Researcher: A lone aspartate sits among the uncharged side chains of this site on the target, a PqqD family protein. The binder is a nanobody, numbered sequentially rather than by an antibody scheme.

Target: MRLKDNLVLRKVAGQFVIVPVGKRVQEIPNTVYISSSAAFLWDYMKENEFTEEILTDKIMEHYTGVTRETVQEDIRQFLDVLRKNRILEKEPGESEPEGGTVRVVIRK

Starting binder: QVQLVESGGGLVRTGGSLRLSCAASGSDSGIASAKWYRQAPGLQREWIATISWLGQPDYASSVEGRFTGSRENEETVYLYLNNLEPEDTAVYYCEVRLFFSPKSYWGQGTQVTVSS

Structure prediction before any mutation:
Amino acid sequence: MRLKDNLVLRKVAGQFVIVPVGKRVQEIPNTVYISSSAAFLWDYMKENEFTEEILTDKIMEHYTGVTRETVQEDIRQFLDVLRKNRILEKEPGESEPEGGTVRVVIRK
Amino acid sequence: QVQLVESGGGLVRTGGSLRLSCAASGSDSGIASAKWYRQAPGLQREWIATISWLGQPDYASSVEGRFTGSRENEETVYLYLNNLEPEDTAVYYCEVRLFFSPKSYWGQGTQVTVSS
């Protein structure tokens, strides 16, 4: 797995936000907020190819008092969010998520 | 040492609204999910809402359409209570799981009292 290019991580009002730039602005319709622990992984992911196992290992090395099962599930959930919001590069044989139009956020 | 605080309870008339909050401090990993429960006197504790990282809240049928859960930031979640009725009188609890931790944290509860 790899992140798409033209994505920057910003801290806005105490929250981390994935900000599309350039051509990604029209491609990525939703604002994606991530936790500080997910932002830690972003520093690795923006420069490297990765797998669930690689990201799990990064968290297990960085945090204490965590279990591998919980970390794996949280990583899977995080990657699902990134995939559904078109932040990951497609794998061979994979399709882009549905929805190709910008929607107004219904909730604040 | 993680500390969880619920707040926002109080006395309100039938038809009124409140906003409950659940704030976690002392952790640098953020909230992965929050569950709201309530317990009326003499009754079992009842699950009422789940707010997860995936963003779609889930609700018990008893409160669906009246209560709305939301995430403010990585440390705080809200539960909006609308169209309150006397049957909603209870102590409201928040259970939080932090990212990468199997452990749950509970607050002390916040009292909601709905009068005639």

Modeller: All structures and binding outcomes here are computed predictions, not experimental measurements. The starting binder has no reliable pose, so its contacts are unknown. Each trial edits the best design so far, the parent.

Researcher: Is L98R, in CDR3, predicted to strengthen or weaken binding?

Modeller: Neither; predicted binding stays about the same, and the parent stays. The arginine finds no lasting partner on the target.

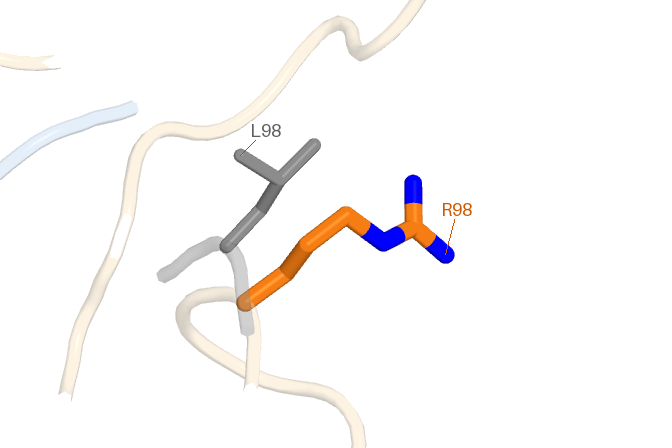
L98R, old side chain gray and new orange, with no target residue (blue in other close-ups) near enough to draw. Only one of the repeated predictions is pictured each time, with dashes for its possible hydrogen bonds; the text follows the consensus of the predictions, so the two can differ.

Researcher: What consequence does S29Y+L54K, in CDR1 and CDR2, have?

Modeller: Modelled binding becomes weaker. Without a dependable pose, neither the added ring nor the charge can be blamed.

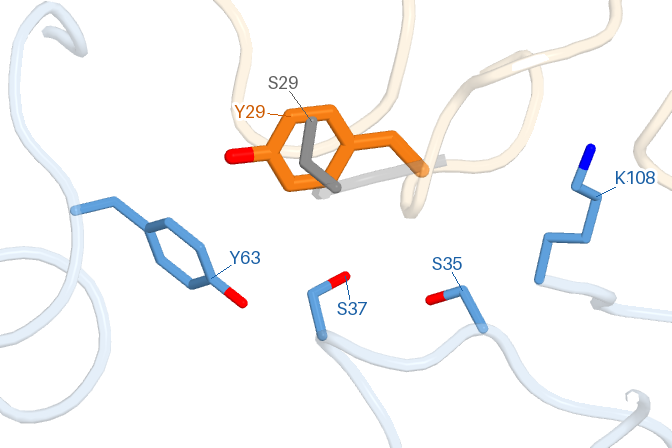
S29Y with target S35, S37, Y63 and K108.

Researcher: Is R97Q, in CDR3, likely to hurt the interaction?

Modeller: Yes, it is predicted to. Losing the positive charge may matter, but there are no trustworthy contacts to explain it.

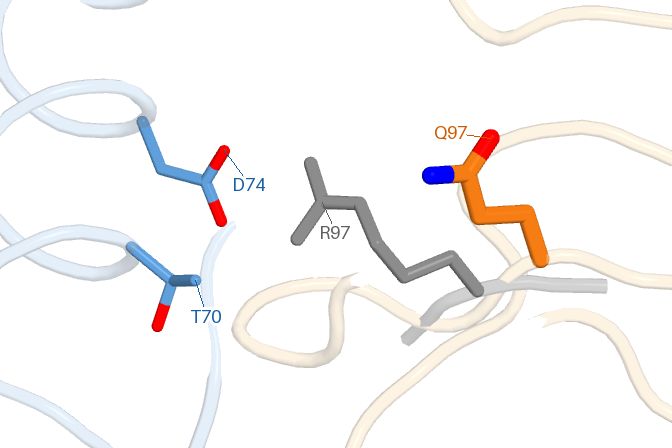
R97Q with target T70 and D74.

Researcher: How does L54F+F100L, in CDR2 and CDR3, compare with the parent?

Modeller: It is expected to underperform. One loop gains a ring, the other loses one, and the pose remains unresolved.

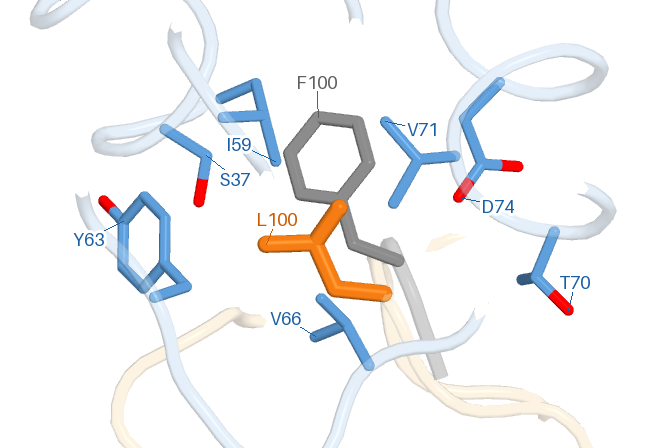
F100L with target S37, I59, Y63, V66 and V71.

Researcher: Does F99Y, adding a hydroxyl in CDR3, strengthen or weaken binding?

Modeller: It is predicted to weaken it, again with no settled pose to show why.

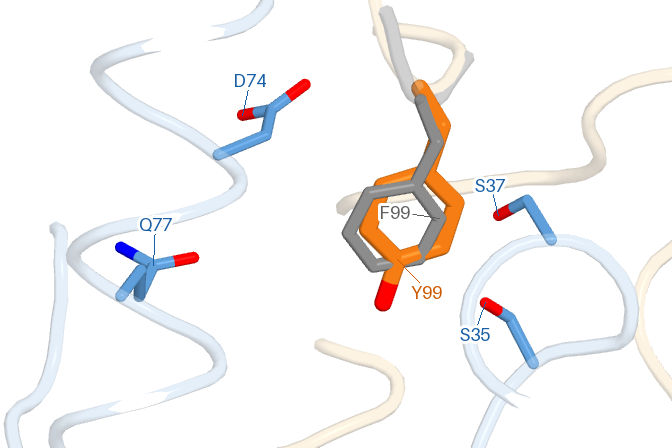
F99Y with target S35, S37, D74 and Q77.

Researcher: What does L54W do to binding?

Modeller: Predicted binding becomes stronger, and this is the new parent. A defined pose appears, with W54 against target I34 on a strand and A38, Q77, F78 and V81 on helices. The broad indole probably covers this mostly hydrophobic patch better than leucine does.

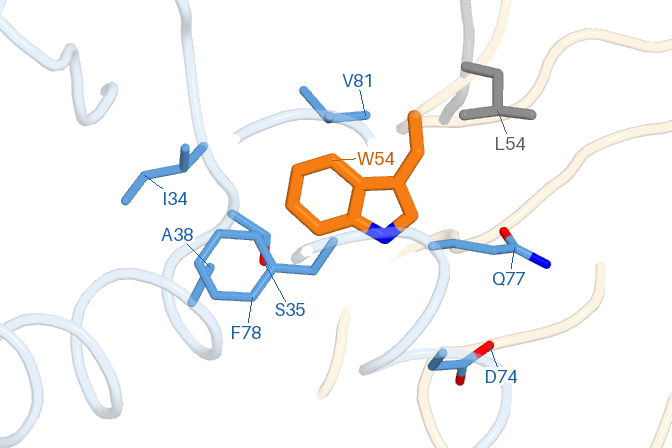
L54W with target I34, A38, Q77, F78 and V81.

Researcher: Binder S29 now touches target Y63. Binder F100 lies against target S37, I59, Y63, V66, V71 and D74, that aspartate, and its backbone hydrogen-bonds to D74 and the T67 backbone. Is S29W+F100L likely to hurt?

Modeller: Yes, predicted binding falls sharply, and the pose becomes uncertain. Leucine may underfill the phenylalanine's pocket, though the bulky tryptophan could also contribute.

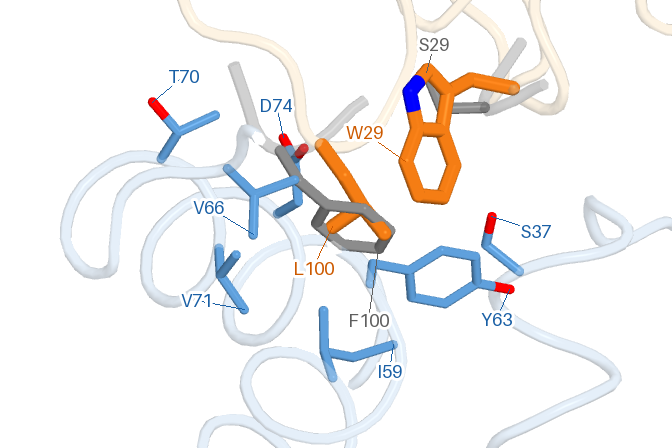
S29W+F100L with target I59, Y63, V66 and V71.

Researcher: How does S29F, at that same contact with target Y63, compare?

Modeller: It is predicted to underperform the parent. F29 reaches target Y63 and V66, but binder F100 loses Y63, so the two binder rings may compete for it.

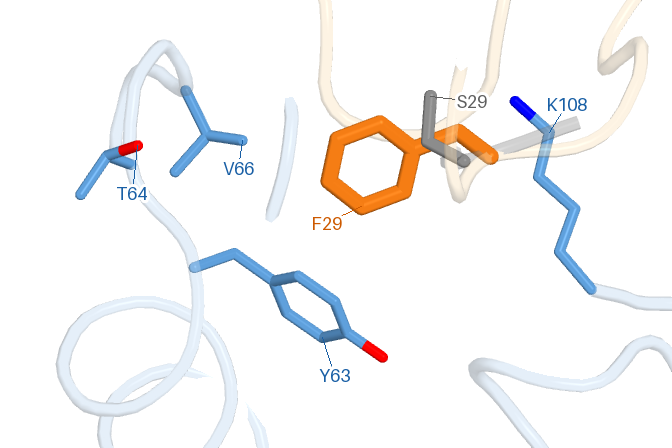
S29F with target Y63, T64, V66 and K108.

Researcher: In CDR2, W53 rests on target I34 and S35, beside W54 on its patch. Does W53F+W54D strengthen or weaken binding?

Modeller: It is predicted to weaken it greatly, leaving no reliable pose. A small, charged aspartate probably suits that greasy patch poorly, although both positions change together.

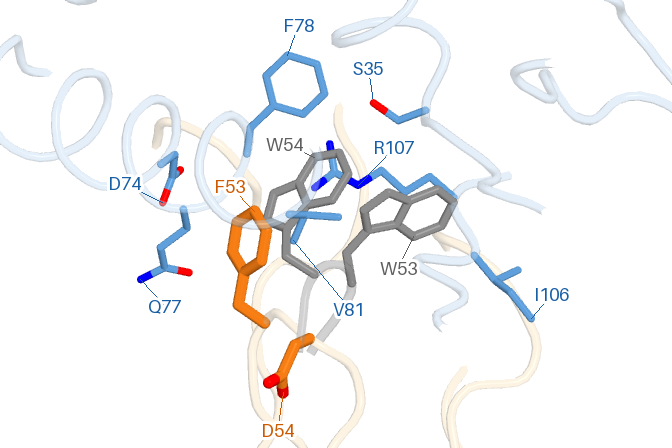
W53F+W54D with target S35, Q77, F78 and V81.

Researcher: What consequence does W53F have alone?

Modeller: Computed binding is essentially unchanged, and the parent stays. Phenylalanine keeps the contacts with target I34 and S35, so one ring seems sufficient. That points to W54D as the cause of the previous loss.

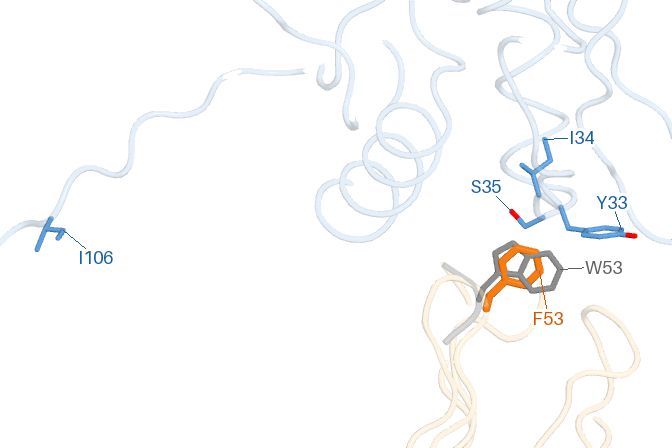
W53F with target Y33, I34, S35 and I106.

Researcher: Binder F99 leans on target S35. Is F99L likely to hurt?

Modeller: Yes, it is expected to. L99 touches target D74 instead, the binder shifts, and its W54 loses target I34. The ring at 99 may help position the neighbouring loop.

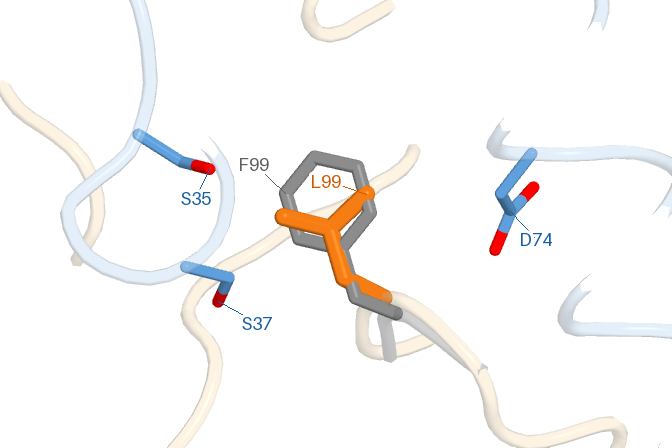
F99L with target S35, S37 and D74.

Researcher: P102 in CDR3 touches target T67, in a loop. How does P102R compare?

Modeller: It underperforms the parent in the prediction. The arginine forms a salt bridge with target E69 and touches T70, which also gains a hydrogen bond from the binder's F100 backbone. These gains do not explain the loss; perhaps proline's rigidity matters more.

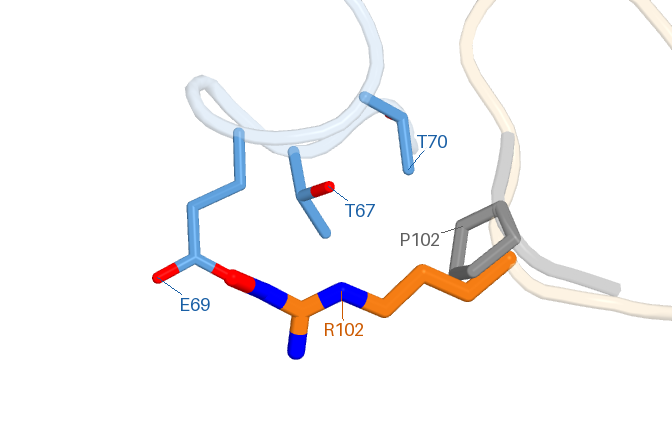
P102R with target T67, E69 and T70.

Researcher: F99L+F100L replaces the ring on target S35 and the ring in the pocket. Stronger or weaker?

Modeller: Far weaker, by prediction, with no dependable pose. The drop exceeds that of F99L alone, suggesting that leucine cannot stand in for the ring at 100.

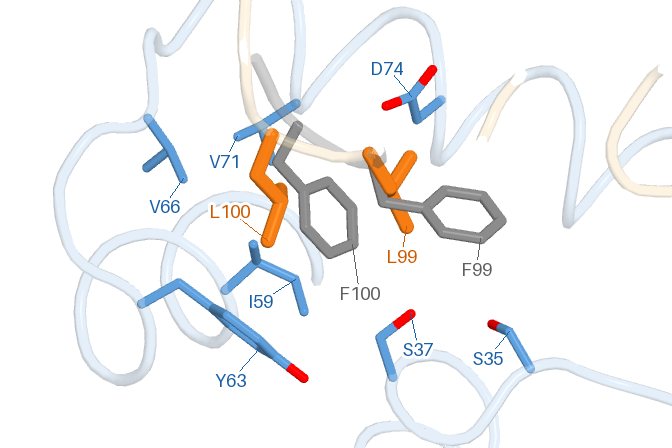
F99L+F100L laid onto the parent's pose, with target S35, I59, V66 and D74.

Researcher: What does W53F+F100Y do, at target I34 and S35 and in that pocket?

Modeller: Modelled binding becomes stronger, and both edits enter the parent. F53 keeps its neighbours. Y100 retains the packing and backbone bonds and adds a hydrogen bond to target S37. Since W53F alone is about neutral, the new hydroxyl is the likelier source of the gain.

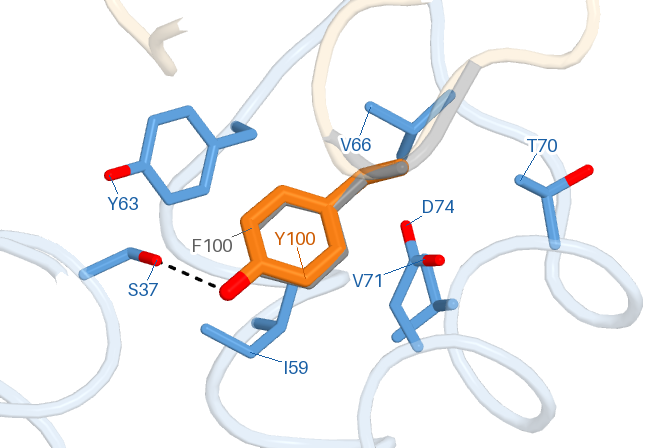
F100Y with target S37, I59, V66, V71 and D74.

Researcher: S52 in CDR2 has no stable target contact, while Y100 occupies the pocket. Is S52G+Y100W likely to hurt?

Modeller: No, the predicted interaction stays about the same, and the parent is kept. G52 also lacks a steady partner. W100 still bonds to target S37 and reaches I75, but loses the T67 backbone bond.

Elsewhere, binder S29 and W54 gain hydrogen bonds to target S37 and Y33 respectively, and framework N73 meets target Q15. Binder S29 leaves target Y63, and framework E74 leaves target S35. Gains and losses plausibly cancel.

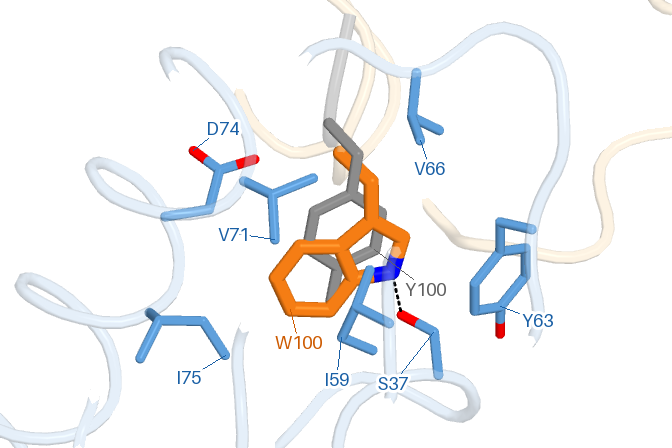
Y100W with target S37, I59, V71, D74 and I75.

Researcher: Binder S29 still touches target Y63 in this parent. How does S29F compare here?

Modeller: It is predicted to outperform the parent and is carried forward. F29 covers target Y63 and V66, binder Y100 gives up Y63, and binder N73 gains target Q15. Much the same trade is unfavourable in the earlier parent. Perhaps Y100, tethered to target S37, can better spare Y63, though the parents also differ at position 53.

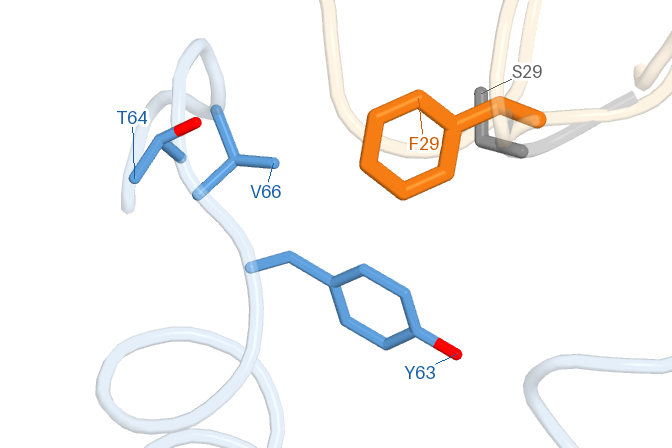
S29F with target Y63, T64 and V66.

Researcher: Binder F53 touches target I34 and S35, and binder F99 now touches target S35 and D74. Does F53G+F99I strengthen or weaken binding?

Modeller: It is predicted to weaken it severely, and the pose is no longer defined. Removing both rings around target S35 probably costs too much packing, but the two edits' shares cannot be separated.

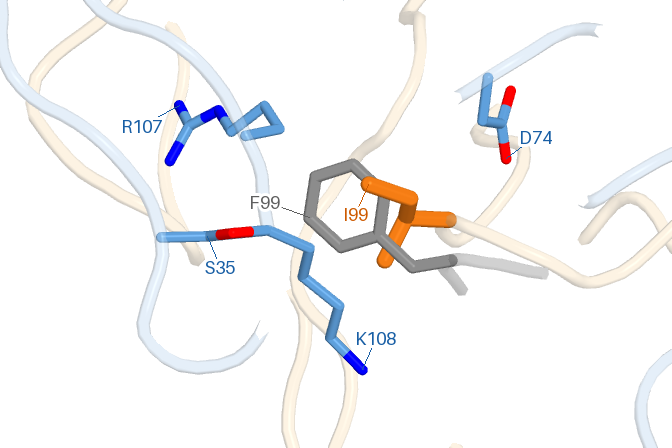
F99I with target S35, D74, R107 and K108.

Researcher: Binder R97 forms a salt bridge with target D74. What consequence does R97I have?

Modeller: Computed binding becomes far weaker, with no reliable pose. Isoleucine cannot pair with the carboxylate. R97Q also fares worse in the starting binder, so the positive charge probably matters.

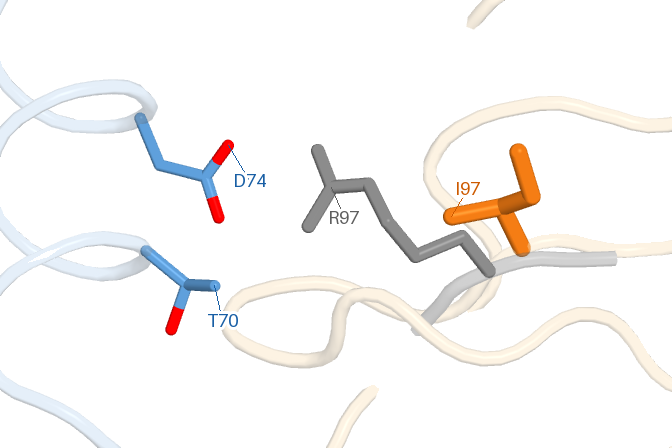
R97I with target T70 and D74.

Researcher: Which design comes out best, and what does this target want?

Modeller: The best carries S29F+W53F+W54+F100Y, where W54 comes from L54W. It is predicted to bind far better than the start, with moderate confidence in its interface.

Final binder: QVQLVESGGGLVRTGGSLRLSCAASGSDFGIASAKWYRQAPGLQREWIATISFWGQPDYASSVEGRFTGSRENEETVYLYLNNLEPEDTAVYYCEVRLFYSPKSYWGQGTQVTVSS

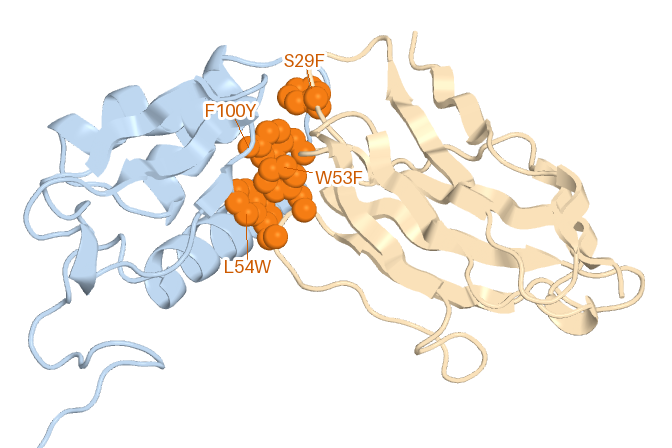
The final complex, target pale blue and binder pale orange, with side chains that differ from the start as orange spheres.

Modeller: The predictions favor aromatic packing around a salt bridge from binder R97 to target D74. Binder position 54 wants tryptophan on the patch around target I34, F78 and V81. Position 100 wants a ring that fills the pocket at target I59, V66 and V71 and hydrogen-bonds to S37: tyrosine, or about equally tryptophan alongside S52G.

In support, they favor phenylalanine or tryptophan at binder 53, phenylalanine at 99 and proline at 102, while framework E74 hydrogen-bonds to target S36. Phenylalanine at 29 helps only in the parent carrying F53 and Y100. They disfavor charge at 54, neutralizing 97, and swapping the CDR3 rings for aliphatic side chains.